# Refining a minibinder against an XRE-family regulator

The target is a transcriptional regulator from Microbacterium that contains an XRE-family helix-turn-helix domain. The starting design is a helical minibinder of 64 residues. Nothing was measured at the bench: every structure and outcome here is a computational prediction.

Target sequence: MNADAITGQKVRDIMRERRISQEALASVLASTQKSVSRKLSGDRSWMLDELLAVAAFFEVAVTDLLPGAGYEPVPAGRGRVGATTDQKVRGSSPFGRTLC

Starting design: SVEEEIKRMVEEKGLPKRRSEIALENLILLFNILYEQIGDPEETLEILKESFERFVRIARKASQ

Here is the predicted structure of the unmutated complex.
């Protein structure tokens, strides 16, 4: 099961709990039911902006929608969740320091 | 700080208070995840800014 399908299942589980239709979710994403159906099955990628929208709608942490620690690959950098292979180790940046 | 920069980014858009709070928390979480992979705080913030701006456009369209 690919990462987009895992995210889709997590979103489906919340939709079931809250009685939210795919048509309602399409409205949340300003999209179509067909596109939503494909994202929920993992046939279309979840983008970061879409995850922000879903998380805001359900009022959940965006991490609740992402694959868990036992799954690879990690969320995509450039607006993709499950398709990144862009794994780069750069210099460190200590949290708590002011960065302009 | 990175957190303060994200806060400014969210505040610039004038979203309802509840939406701003959720977005801020989630953007901080995403920063930590993406930074682990990217390793550059400026690049990570740029990606988040682009994604957040698209999220705002989605939210505005959905409210019509």
């Amino acid at each position: 099961m690919n990462a987009d399908a895992i995210t889709g299942q997590k979103v489906r589980d919340i939709m079931r709990e809250r009685r939210i239709s795919q048509e309602a979710l399409a409205s949340v994403l300003a999209s179509t039911q067909k596109s939503v159906s494909r994202k929920l099955s993992g046939d279309r990628s979840w983008m970061l902006d879409e995850l922000l929208a879903v998380a805001a709608f359900f009022e959940v942490a965006v991490t609740d929608l992402l694959p868990g620690a036992g799954y690879e690959p990690v969320p995509a950098g450039r607006g993709r969740v499950g398709a990144t292979t862009d794994q780069k180790v750069r210099g460190s940046s200590p949290f708590g320091r002011t960065l302009c | 700080s990175v957190e303060e920069e994200i806060k400014r980014m969210v505040e610039e858009k004038g979203l309802p208070k509840r939406r701003s709070e959720i977005a801020l928390e989630n953007l901080i979480l995403l920063f930590n995840i993406l930074y682990e992979q990217i390793g550059d705080p400026e690049e990570t913030l740029e990606i988040l800014k682009e994604s957040f701006e698209r999220f705002v456009r989605i939210a505005r369209k959905a409210s019509q």

The binder meets the target with its second and third helices. On helix 2, R18 forms a salt bridge with target E59, I22 rests against target A56 and E59, and N26 hydrogen-bonds to the backbone of target V60 and V62. Binder L27, L29 and L30 cover a patch made of target L48, L52, V62 and T63, while F31 and Y35 reach target F95.

On helix 3, R54 pairs with target D49, and F55 lies across target D49, L52, A53 and A56. Binder I58, K61 and A62 extend the interface to target V28, L29 and A30. Each variant is made from the best design so far, the working design, and compared with it.

## Variant 1: N32A

Binder N32, on helix 2, has no lasting contact with the target. With alanine in its place, predicted binding is essentially unchanged. The pose moves, but A32 makes no lasting contact either, so the amide seems to contribute little. The starting design remains the working design.

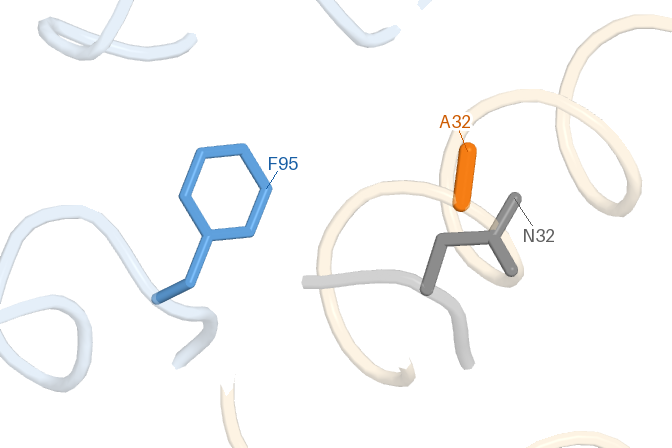
N32A near target F95, with the old side chain gray, the new one orange and target residues blue. In every panel, a dashed line is a polar contact in that particular model; the description keeps to bonds found in a majority of the models.

## Variant 2: R18V and I47Q

Binder R18 makes the salt bridge to target E59, and I47, on helix 3, grazes target L48. The double mutant is a far poorer predicted binder and is dropped.

Neither new residue holds a contact, the pose shifts, and binder N26 loses its hydrogen bond to target V60. Valine cannot replace a charge pair, and glutamine puts a polar group where a hydrophobic one stood. Either could contribute to the loss.

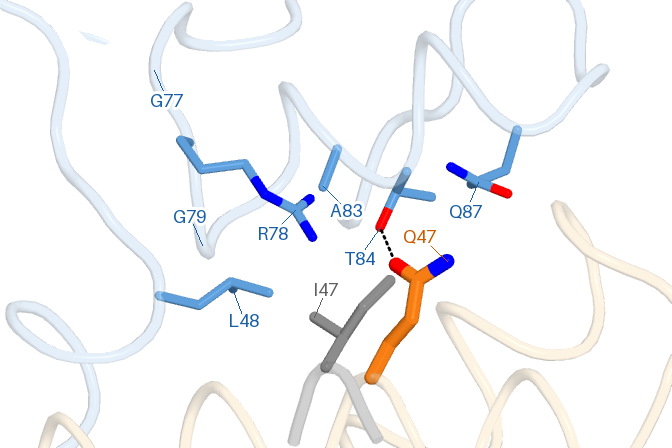
I47Q with target L48 and nearby residues, including R78, T84 and Q87.

## Variant 3: V2P

Binder V2 sits at the start of helix 1, without a steady target contact. Proline here gives a better predicted binder, and V2P enters the working design.

P2 does not engage the target either, although the pose changes. Proline is often well tolerated at the beginning of a helix, but the contacts do not explain the gain.

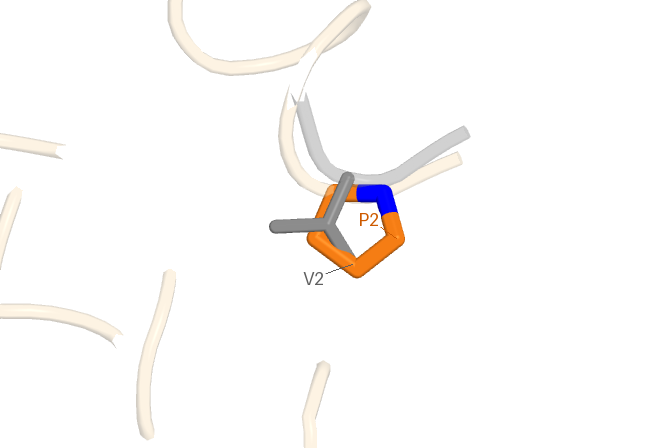
V2P, with the old binder laid onto the new pose and no target residue close enough to draw.

## Variant 4: R18A

This mutation removes the arginine that pairs binder position 18 with target E59. The result is a poorer predicted binder, so R18 stays.

A18 has no steady contact, and the binder settles differently. Both alanine and valine lack the reach and charge to meet the glutamate, which suggests that the salt bridge helps hold this end of helix 2.

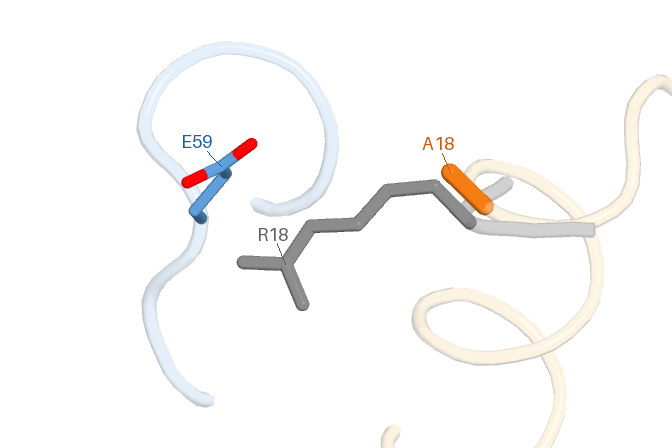
R18A beside target E59.

## Variant 5: Q37E and E50R

Binder Q37, on helix 2, brushes target V89 and F95, while binder E50, on helix 3, has no stable partner. Predicted binding stays about level, and neither mutation is kept.

E37 lightly touches target P94, F95 and G96, R50 finds no partner, and binder I33 now meets target F95. A level result can mean that both mutations are harmless or that their effects cancel.

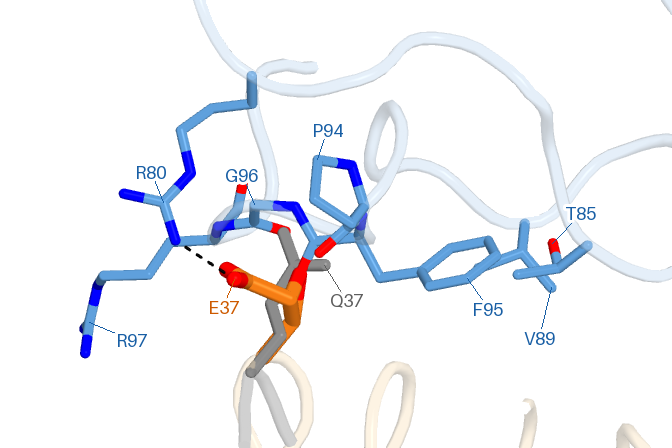
Q37E among target residues including V89, P94, F95 and G96.

## Variant 6: E50R

Here binder E50, still without a steady target contact, becomes arginine on its own. This variant is a much poorer predicted binder and is discarded.

The prediction yields no reliable placement, so there are no new contacts to interpret. The reversed charge may be unwelcome near the target's arginine-bearing C-terminal region. Because the same mutation was tolerated alongside Q37E, its cost appears to depend on context, perhaps on the balance of charge.

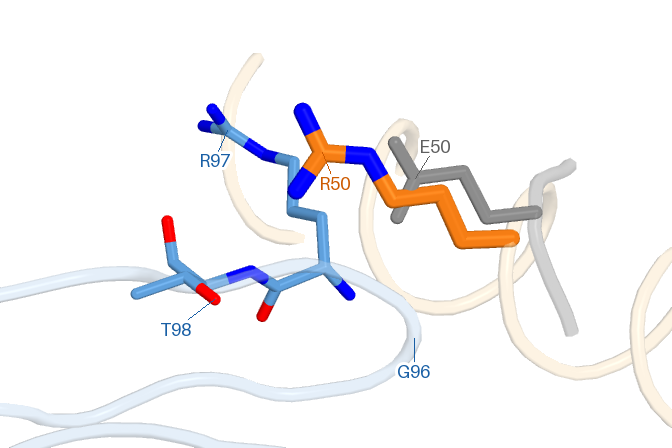
E50R laid onto the earlier design's pose, near target G96, R97 and T98.

## Variant 7: R19T and Q37E

Both positions are on binder helix 2, where R19 skims target A56 and Q37 skims target V89 and F95. Together the mutations make a better predicted binder, and both join V2P in the working design.

T19 has no lasting contact, and E37 lightly touches target S93 and F95. Binder R18 now lies against target E59 in addition to forming its salt bridge. Removing the neighbouring arginine may let R18 settle, but neither mutation is tested alone, so the credit belongs to the pair.

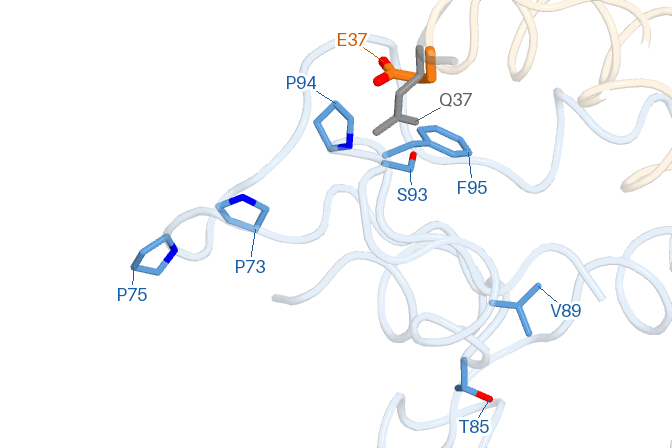
Q37E with target residues including V89, S93, P94 and F95.

## Variant 8: L27I and L29F

On binder helix 2, L27 contacts target L52, and L29 contacts target V62 and T63. Changing both yields a poorer predicted binder, and the leucines are retained.

I27 still meets target L52, while F29 keeps the old partners and adds target A61, so the contacts do not account for the decline. The beta-branched isoleucine may suit the helix less well, or the ring may fit awkwardly. Touching more of the target is no guarantee of a better design.

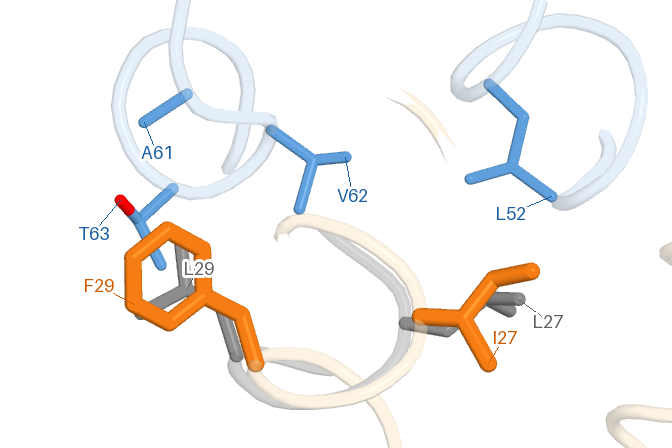
L29F and L27I against target L52, A61, V62 and T63.

## Variant 9: E43G and F55L

On helix 3, binder E43 has no steady target contact, whereas F55 spans target D49, L52, A53 and A56. This variant is a far poorer predicted binder and is set aside.

L55 reaches only target L52 and A53, the pose shifts, and binder A62 leaves target V28. Leucine probably cannot cover the surface that the flat ring did. G43 makes no contact, but glycine can destabilize a helix and may share the blame.

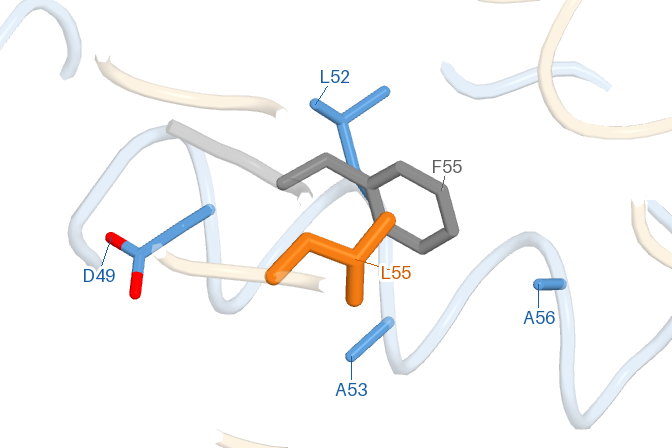
F55L over target D49, L52, A53 and A56.

## Variant 10: S51L

Binder S51 is a small residue on helix 3 that sits against target L48. Leucine makes the design a poorer predicted binder and is not adopted.

L51 still contacts target L48, but the binder moves. Binder L27 loses target L52, binder L30 loses target L48, and binder F55 loses target D49. The likely cause is a side chain too long for the space, which pushes its neighbours off their partners.

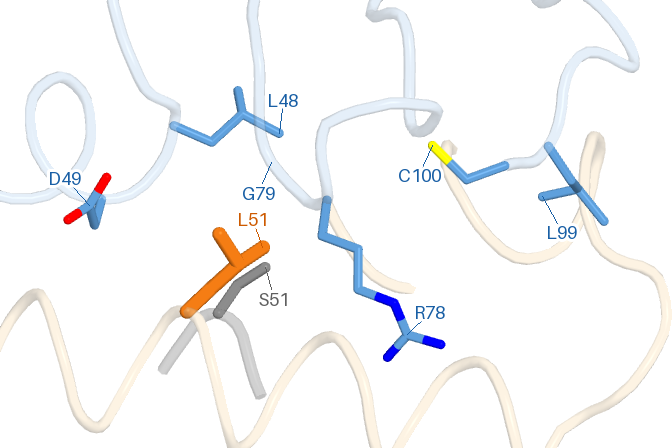
S51L near target L48 and D49, with R78, G79, L99 and C100 also drawn.

## Variant 11: I58V

Binder I58, late in helix 3, touches target L29 and D49. Shortening it to valine leaves predicted binding much the same, and the working design keeps isoleucine.

V58 holds on to target L29 but no longer reaches D49. The hydrophobic contact with the leucine therefore seems the more useful part of this position's role.

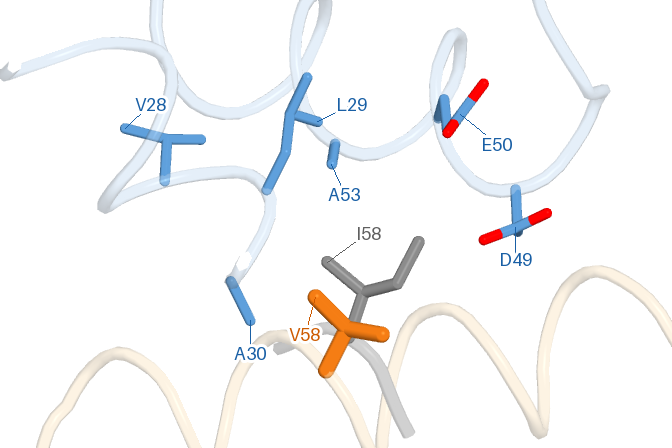
I58V among target V28, L29, A30, D49, E50 and A53.

## Variant 12: N26G

Binder N26 hydrogen-bonds to the backbone of target V60 and V62 and nestles against A61 and V62. The glycine variant is a far poorer predicted binder, so asparagine stays.

G26 only grazes target L52 and V62. In the shifted pose, binder I22 gains target A55 and binder L29 gains target L66, but I58 and K61 on helix 3 lose their partners. The amide's bonds to the target loop probably fix the alignment of the whole binder, and glycine may also loosen helix 2.

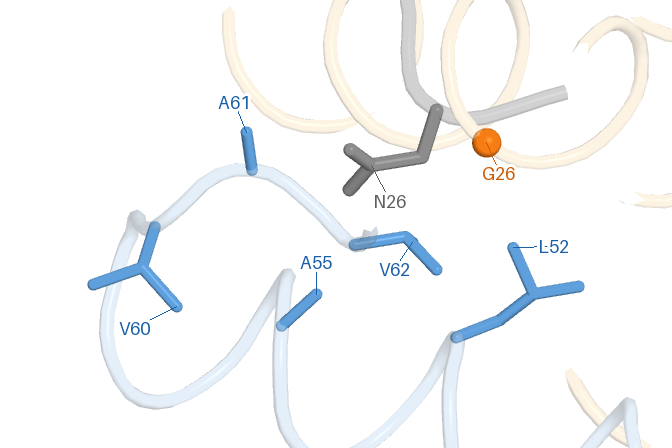
N26G beside target L52, A55, V60, A61 and V62.

## Variant 13: I22L

Binder I22 lies against target A56 and E59. Its isomer leucine gives a poorer predicted binder and is not carried forward.

L22 touches the same residues, so the contacts offer no explanation. The position of the side chain's branch may matter for a close fit over the small alanine.

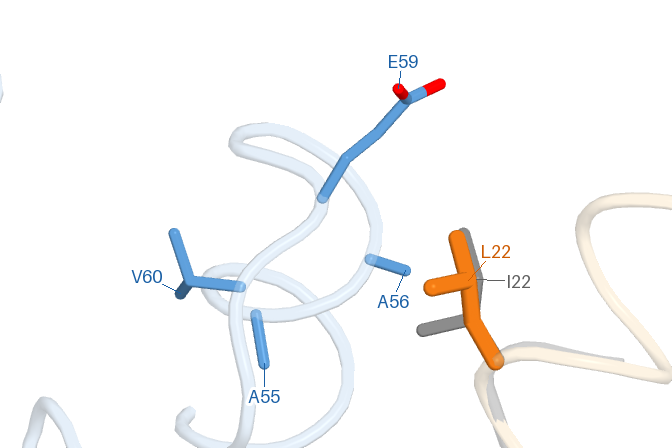
I22L with target A55, A56, E59 and V60.

## Variant 14: S51V

Binder S51, which contacts target L48, now becomes valine. The variant is a better predicted binder and becomes the working design.

V51 contacts target L48, D49 and V89. Binder I58 gains target E50, although binder L27 loses target L52. Set beside the leucine result, this suggests a space of limited size, where compact valine adds hydrophobic surface without the crowding of a longer side chain.

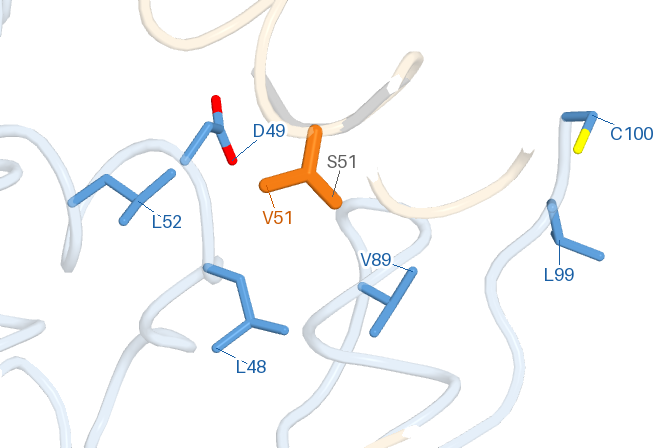
S51V among target residues including L48, D49, L52 and V89.

## Variant 15: E50R and R54M

In the working design, binder E50 now forms a salt bridge with target R90. Binder R54 lies along target D49, pairs with its charge and hydrogen-bonds to the backbone of target V89. Mutating both produces a much poorer predicted binder, which is rejected.

The pose shifts, and neither new residue keeps a steady contact. Arginine at 50 would be expected to repel target R90, and methionine cannot reproduce the polar bonds of R54. Their separate costs cannot be told apart here.

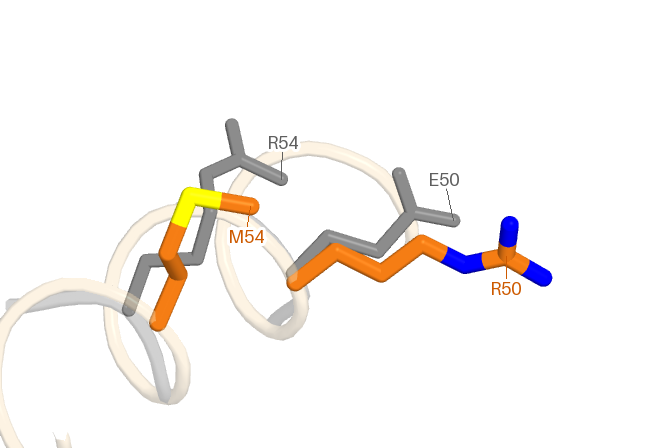
R54M and E50R, with the old binder laid onto the new pose and no target residue close enough to draw.

## Variant 16: I47M

Binder I47 now rests against target V89 and R90. Methionine makes no appreciable difference to predicted binding, and isoleucine is kept.

M47 contacts target L99 instead. One nonpolar contact seems to stand in for another, so this position may have some freedom of shape.

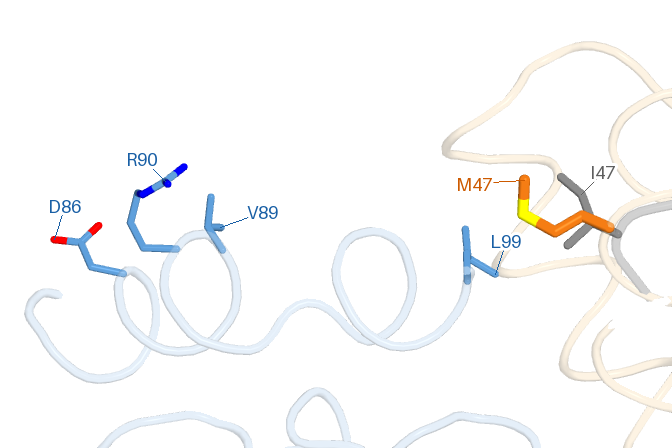
I47M with target D86, V89, R90 and L99.

## The final design

The best design overall is variant 14, which carries V2P, R19T, Q37E and S51V. It is a far better predicted binder than the start, and its interface is modelled with confidence.

Final design: SPEEEIKRMVEEKGLPKRTSEIALENLILLFNILYEEIGDPEETLEILKEVFERFVRIARKASQ

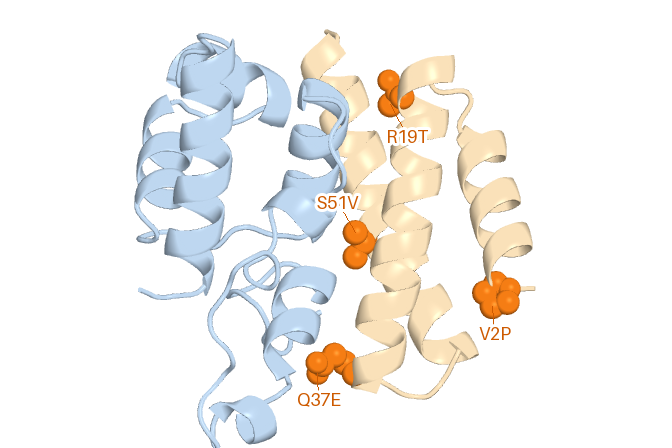
The final complex, with the target pale blue, the binder pale orange and the side chains that differ from the start as orange spheres.

## What this target wants from a binder

The predictions favor a hydrophobic centre held in place by polar anchors. On binder helix 2, they favor arginine at 18 for target E59, isoleucine at 22 over target A56, and asparagine at 26 for the backbone of target V60 and V62. Binder L29 covers target A61 and T63, and L30 covers target L52 and V62.

On helix 3, they favor compact valine at 51 against target L48, D49 and V89. The modelled interface also uses an aromatic ring at 55 across target D49 to A56, glutamate at 50 for target R90, and arginine at 54 for target D49, though F55 and R54 were only changed alongside other residues. Positions 47 and 58 each tolerate a similar hydrophobic side chain. Proline at 2 and the T19 and E37 pair are favored for less clear reasons.

The predictions argue against removing the side chains at 18 or 26, putting leucine at 22 or 51, combining L27I with L29F, and reversing the charge at 50 on its own.